Biochemist: The surface we're discussing is a mostly nonpolar patch on the DNA-binding protein HU-beta from Candidatus Kryptonia. Its helices supply Leu10, Ile14, Val24, Ala28 and Ile31, and its strands add Val42, Ile44 and Phe47. Charged residues dot the patch: Glu20, Arg23, Asp34, Lys38 and Arg45. The binder is a 66-residue miniprotein that covers it with two helices.

Target sequence: MTKTELVKILAEQIGLTVEEVERVIDGALAIIMDSLKKGDYVQIRGFGTFRVVKRKARIARNPKKGEIVPLDDRYVPDFKPTREFKQMVIESLRDRILEEKGLKPQSSDISAEEQQGSGEGETL

Starting binder sequence: MSEKLKEAIATLSAAIKTGQKKLDEYEASGGSPDTKKEMKKAAEETLAAIIKFAFELAKDKEKEHQ

Modelled complex:
């Protein structure tokens, strides 16, 4: 889904024009970026927090033999979802993990709650 | 449609209208820090309202599987 598609859906649902909704959405995205450029954060209730985090230099991917060469420390943008948001995604995509491992839930009408809660393998 | 979903739609509509007003004030002030701060607050509330709307919409679709 693109921003343009999201804006169209919202405008239809709330009875405003695409232009009215798009202007506000673009403004919100711009203020998030500007806030992070200043080292500030943007917290959105029920969603998460846009913030900057420090990435410390450690070991270059291909260091010279016997030498530890730290890369420059830097601040990068980061998003920390709320616990509730993280859990929604984990639960929604659990069947995809099971299918990738060759494990399928067969529990539509038998103790489905028990299988959904405990049926995952230990490794991916 | 659930009452919570109707409420989320109304809240989102109000948040968008407030956001437009704060953007207008920001532009009229030439980008003053005070109007920028108010625009940031309006942006946070708009995004929170979008999320609440999405959550209530998903809940209503799940109830259709009874």
């Amino acid at each position: 889904m693109t921003k343009t598609e999201l804006v169209k859906i919202l405008a239809e649902q709330i009875g405003l024009t695409v232009e009215e909704v798009e202007r506000v959405i673009d403004g919100a995205l711009a203020i998030i970026m500007d806030s992070l450029k200043k080292g500030d954060y943007v917290q959105i209730r029920g969603f998460g927090t846009f913030r900057v985090v420090k990435r410390k230099a450690r070991i270059a991917r291909n260091p010279k033999k016997g030498e530890i060469v730290p890369l420059d420390d830097r601040y990068v943008p980061d998003f920390k979802p709320t616990r509730e948001f993280k859990q929604m995604v984990i639960e929604s995509l659990r069947d995809r993990i099971l299918e990738e491992k060759g494990l399928k839930p067969q529990s539509s009408d038998i103790s489905a709650e028990e299988q959904q809660g405990s049926g995952e393998g230990e490794t991916l | 449609m659930s009452e919570k979903l109707k409420e989320a739609i109304a809240t989102l509509s109000a948040a968008i209208k407030t956001g437009q007003k704060k953007l207008d004030e920001y532009e009229a002030s030439g980008g003053s820090p005070d109007t920028k701060k108010e625009m940031k607050k309006a942006a946070e509330e708009t995004l929170a309202a979008i999320i609440k709307f999405a959550f209530e919409l998903a809940k209503d679709k799940e109830k259709e599987h009874q």

Structural biologist: Every structure and outcome here is computed by a prediction model; nobody has measured binding. The starting design is the first incumbent, and each mutation is judged against the incumbent of the moment.

Biochemist: Trial 1 is K40W, on the binder's second helix. What happens?

Structural biologist: Predicted affinity decreases sharply, and the incumbent stays. Lys40 rests against the target's Ile31, and its side chain hydrogen-bonds to the backbone of the target's Tyr41. With Trp40 the model settles on no reliable complex, so there are no new contacts to read. A likely reason is that Trp is much bulkier and has no positive charge.

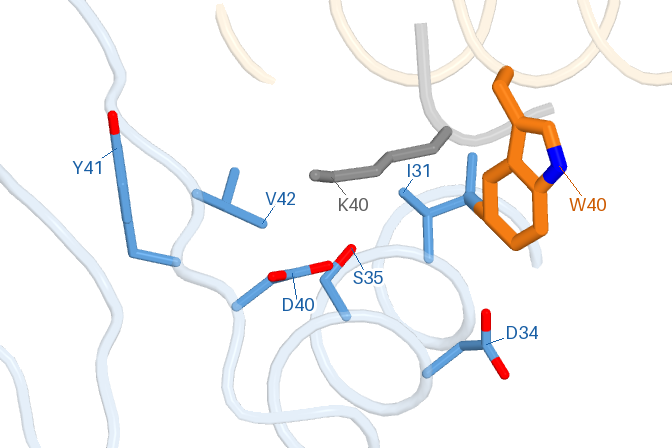
K40W in close-up, with the old side chain gray, the new one orange, and target residues Ile31, Asp34, Ser35, Asp40, Tyr41 and Val42 blue. In every panel, a dashed line is a polar contact in that particular model; the text follows the consensus of the predictions, so the two can differ.

Biochemist: Trial 2 is I50L, further along the same helix. Same atoms, different branching. Does it matter?

Structural biologist: It does: predicted affinity decreases, and I50L is dropped. Ile50 touches the target's Leu10 and Ile25, whereas Leu50 reaches Leu6 instead. Both are nonpolar, so the shape of the side chain probably makes the difference.

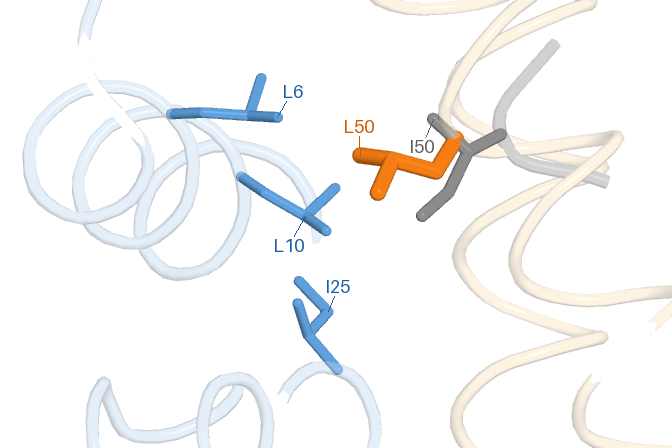
I50L in close-up, with target residues Leu6, Leu10 and Ile25.

Biochemist: Trial 3 is A48V, also on helix 2. How does it fare?

Structural biologist: There is a large decrease in predicted affinity, so Ala48 is kept. It only grazes the target's Ile44 and Arg45. The model can't place the Val48 version with confidence; perhaps there is little room for a larger side chain.

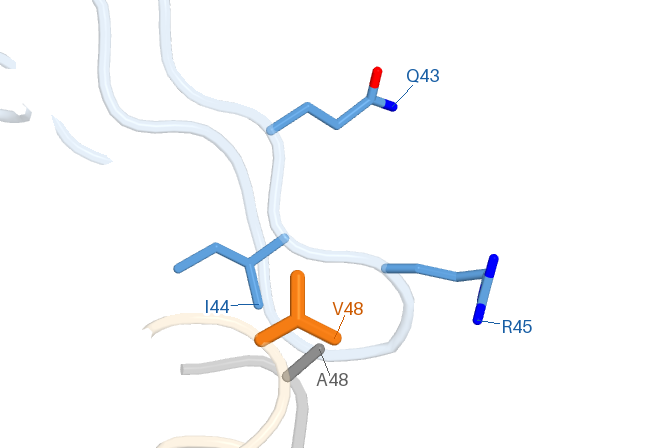
A48V in close-up, with target residues Gln43, Ile44 and Arg45.

Biochemist: Trial 4 moves to helix 1: Q20L, polar to nonpolar.

Structural biologist: Predicted affinity hardly changes, and the incumbent stays. Gln20 hydrogen-bonds through its side chain to the backbone of the target's Glu20 and lies against Glu20 and Val24. Leu20 gives up the hydrogen bond but keeps both neighbors. The nonpolar contact may offset the lost bond.

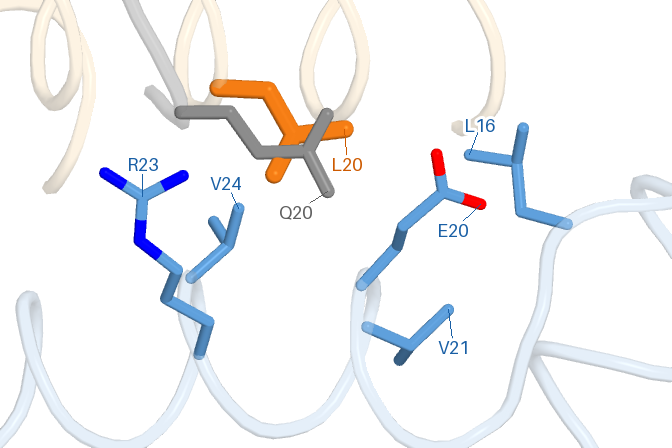
Q20L in close-up, with target residues Leu16, Glu20, Val21, Arg23 and Val24.

Biochemist: Trial 5 is D24Y, on helix 1. What does an aromatic do there?

Structural biologist: Predicted affinity falls a long way, and the mutation is rejected. Asp24 forms a salt bridge with the target's Arg23. Tyr24 has no negative charge to offer that arginine, which may be part of the problem. The model gives no trustworthy pose to check it against.

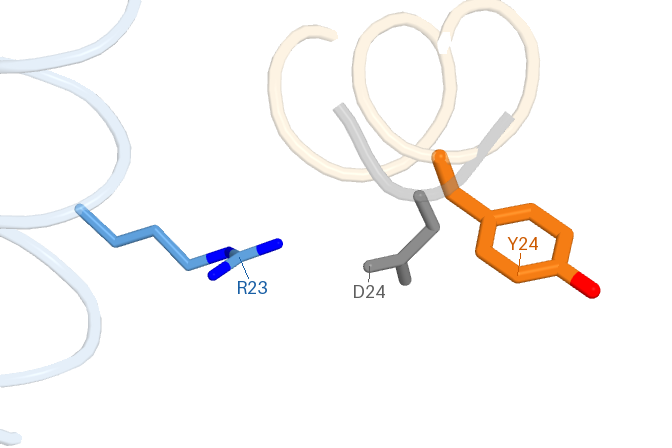
D24Y in close-up, with target residue Arg23.

Biochemist: Trial 6 returns to position 40 with K40H.

Structural biologist: Predicted affinity decreases, though less severely than with Trp40, and Lys40 remains. His40 still touches Ile31 but loses the hydrogen bond to the backbone of Tyr41. Nearby, the binder's Glu44 also loses its contact with the target's Val42. His is shorter than Lys, which may explain the missing bond.

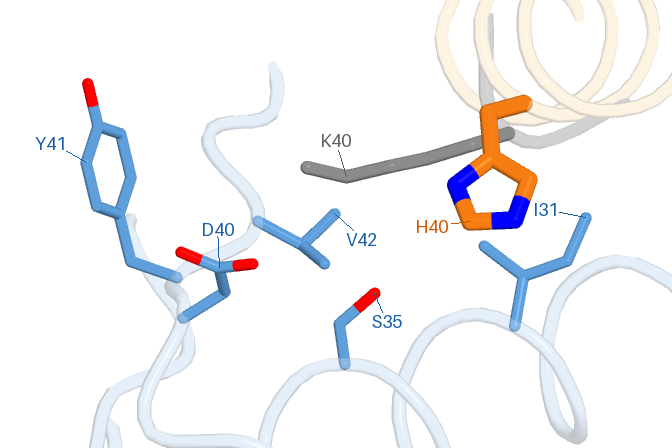
K40H in close-up, with target residues Ile31, Ser35, Asp40, Tyr41 and Val42.

Biochemist: Trial 7 is L12K, putting a charge on helix 1.

Structural biologist: The result is a large decrease in predicted affinity, and Leu12 stays. Leu12 sits against the target's Ile14. Lys12 leaves the model without a dependable complex, plausibly because a charged group is a poor partner for a nonpolar one.

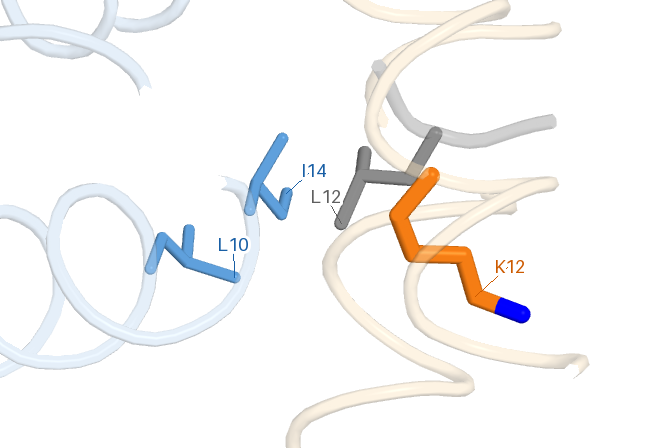
L12K in close-up, with target residues Leu10 and Ile14.

Biochemist: Trial 8 tries the other long, positive side chain there, L12R.

Structural biologist: Again predicted affinity decreases sharply, and the incumbent is unchanged. Arg12 replaces the same contact with Ile14, and again no convincing pose emerges. The two trials agree that positive charge is unwelcome here, but neither tests another nonpolar residue.

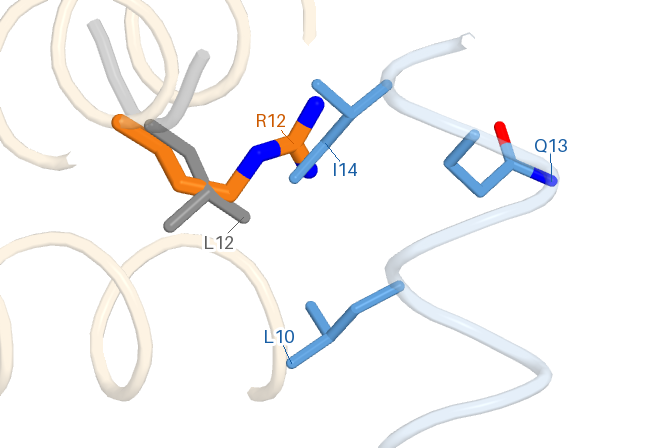
L12R in close-up, with target residues Leu10, Gln13 and Ile14.

Biochemist: Trial 9 is E45D on helix 2: same charge, shorter side chain.

Structural biologist: Predicted affinity stays about level, so the incumbent is retained. Glu45 makes a salt bridge with the target's Arg45, and Asp45 makes it too. The shared negative charge seems to be what counts.

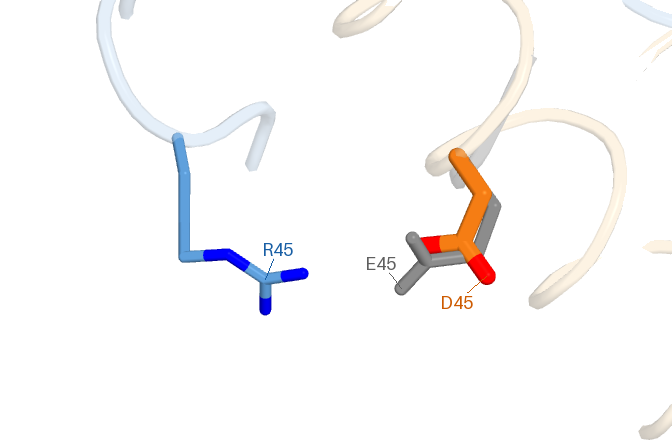
E45D in close-up, with target residue Arg45.

Biochemist: Trial 10 is next door: E44W.

Structural biologist: Predicted affinity drops steeply, and Glu44 is kept. Glu44 lies against the target's Val42. One might expect a large nonpolar ring to suit valine, yet the model finds no confident arrangement for Trp44. Its bulk is a possible cause.

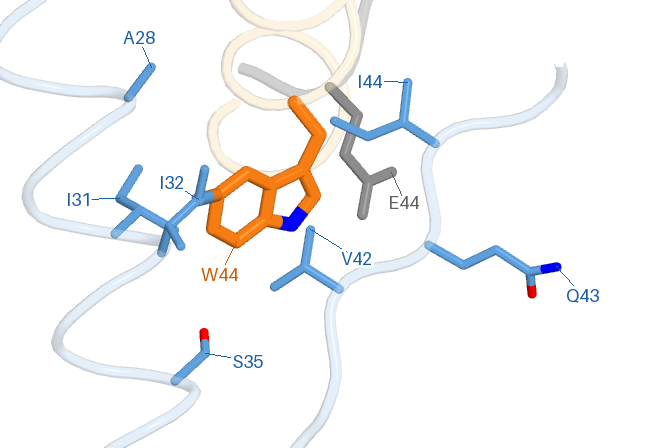
E44W in close-up, with target residues Ala28, Ile31, Ile32, Ser35, Val42, Gln43 and Ile44.

Biochemist: Trial 11 is L23F, on helix 1. Does a larger nonpolar side chain help?

Structural biologist: No, predicted affinity decreases, and Leu23 stays. Leu23 contacts the target's Arg23 and Val24. Phe23 keeps Arg23, loses Val24, and gains Gly27 and Ile31. That is more neighbors with a poorer result, so the contacts don't explain it.

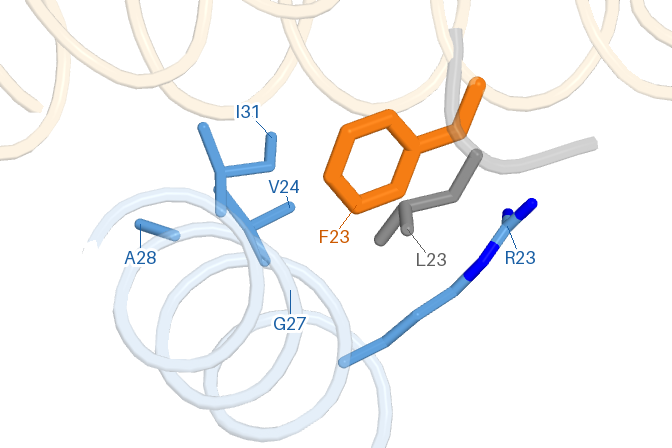
L23F in close-up, with target residues Arg23, Val24, Gly27, Ala28 and Ile31.

Biochemist: Trial 12 is A43I on helix 2.

Structural biologist: Predicted affinity decreases greatly, and the mutation isn't carried forward. Ala43 sits against the target's Ala28, small against small. With Ile43 the predicted complex is no longer reliable, perhaps because the added bulk doesn't fit.

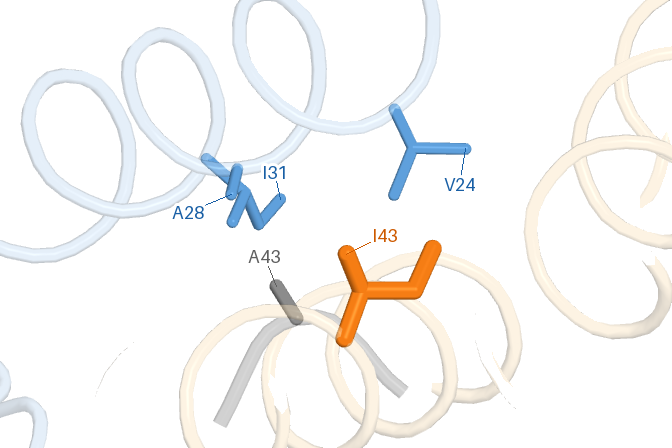
A43I in close-up, the variant laid onto the earlier design's pose, with target residues Val24, Ala28 and Ile31.

Biochemist: Trial 13 goes back to position 24 with D24E, which keeps the negative charge.

Structural biologist: Even so, predicted affinity decreases sharply, and Asp24 remains. It has its salt bridge with Arg23, but the model can't settle Glu24 into a credible pose. Charge alone is evidently not enough; the longer side chain may be at fault, though no contacts are available to show it.

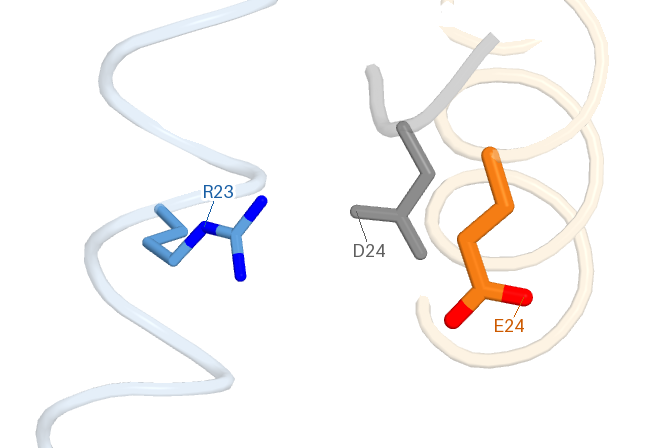
D24E in close-up, with target residue Arg23.

Biochemist: Trial 14 is K36R, at the start of the contact stretch on helix 2. One positive residue for another?

Structural biologist: Predicted affinity increases strongly, and K36R becomes the incumbent. Lys36 pairs with the target's Asp34, despite having the like-charged Lys38 close by. Arg36 keeps both features, adds a hydrogen bond to Ser35 and touches Ile31. Arginine can form several hydrogen bonds at once, which probably helps.

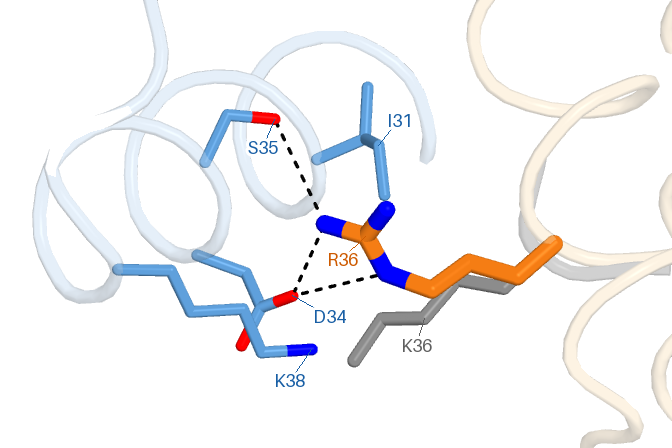
K36R in close-up, with target residues Ile31, Asp34, Ser35 and Lys38.

Biochemist: Trial 15 puts L23Y onto that new incumbent.

Structural biologist: Predicted affinity decreases by a wide margin, so Leu23 stays alongside Arg36. Tyr23 keeps the target's Arg23 but loses Val24. Elsewhere, contacts reshuffle: the binder's Leu12 trades Ile14 for Leu10, Gln20 loses Glu20, and Arg36 loses Ile31, while Ile9 gains Gln13 and Leu47 gains Ile32. Like Phe, Tyr is a larger ring in leucine's place, and it adds a polar group.

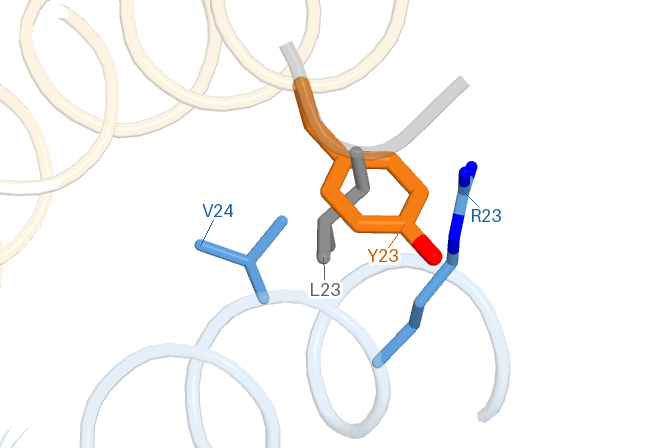
L23Y in close-up, with target residues Arg23 and Val24.

Biochemist: Trial 16 is E44D, the gentler change at position 44.

Structural biologist: It is not gentle in the model: predicted affinity decreases sharply, and Glu44 is kept. Asp44 has the same charge but is shorter, so it may fall short of Val42. With no confident pose, that remains a guess.

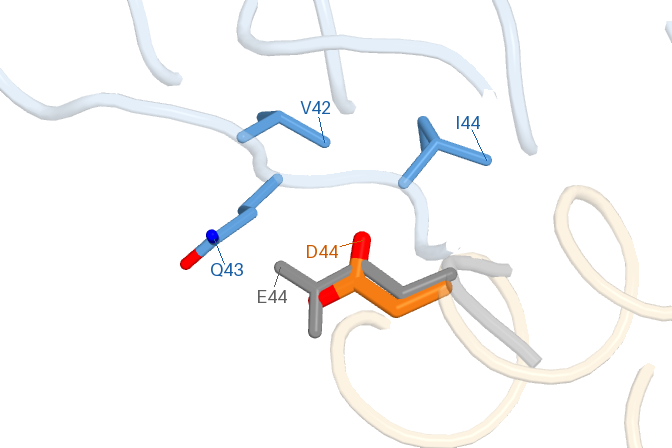
E44D in close-up, the variant laid onto the earlier design's pose, with target residues Val42, Gln43 and Ile44.

Biochemist: Trial 17 is L47F, in the middle of helix 2.

Structural biologist: Predicted affinity increases, and the incumbent now carries both K36R and L47F. Leu47 touches the target's Ala28 and Ile44; Phe47 keeps those and adds Leu29 and Ile32. Around it, the binder's Tyr26 gains Ile31 and Phe53 gains Ile9. Leu23 swaps Val24 for Gly27, while Gln20 loses Glu20 and Thr46 loses Val24. The larger nonpolar ring probably covers more of this greasy surface.

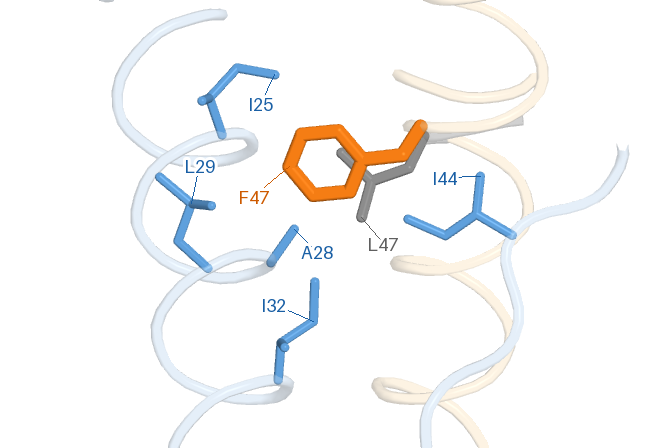
L47F in close-up, with target residues Ile25, Ala28, Leu29, Ile32 and Ile44.

Biochemist: Trial 18 is R36W, revisiting position 36.

Structural biologist: Predicted affinity decreases heavily, and Arg36 stays. Trp36 still touches Ser35, but the salt bridge with Asp34 and the hydrogen bond to Ser35 are gone. Tyr26 also loses Ile31, and Leu23 goes back from Gly27 to Val24, while Ala43 gains Ile31. Losing the positive charge opposite Asp34 is the likeliest reason.

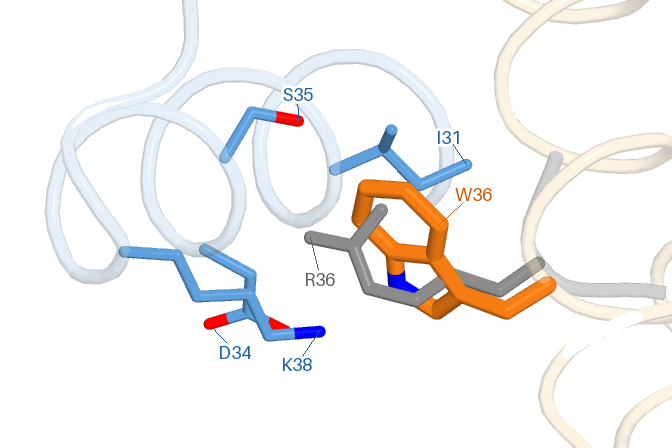
R36W in close-up, with target residues Ile31, Asp34, Ser35 and Lys38.

Biochemist: So which design finishes on top?

Structural biologist: The one with K36R and L47F, whose predicted affinity is far higher than the starting design's.

Final binder sequence: MSEKLKEAIATLSAAIKTGQKKLDEYEASGGSPDTRKEMKKAAEETFAAIIKFAFELAKDKEKEHQ

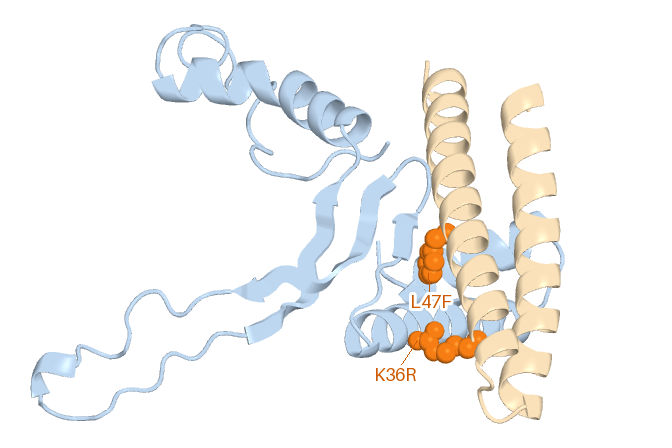
The whole final complex, with the target pale blue, the binder pale orange, and the side chains that differ from the start shown as orange spheres.

Biochemist: What does this target want from a binder?

Structural biologist: The predictions favor a nonpolar core with well-placed charges around it. At 47, a large aromatic, Phe, is preferred to Leu against Ala28, Leu29, Ile32 and Ile44. At 36, Arg is best of the three residues tried, facing Asp34 and Ser35; Lys is weaker and Trp much worse.

Position 12 should avoid positive charge beside Ile14. Position 23 favors Leu over Phe or Tyr, and 50 favors Ile over Leu. Keep Ala at 43 and 48, where the larger residues tried do badly.

Among the charged positions, 45 accepts Glu or Asp opposite Arg45, but 24 favors Asp alone and 44 favors Glu alone among those tried. Lys40 is preferred to His or Trp. Position 20 tolerates Gln or Leu.

Biochemist: And the positions nobody has varied?

Structural biologist: Ile9, Ile16, Met39, Ile51 and Phe53 all make nonpolar contacts in the final model, and Glu27 pairs with Arg23. They look worth keeping, but no mutation tests them, so that advice rests on contacts alone.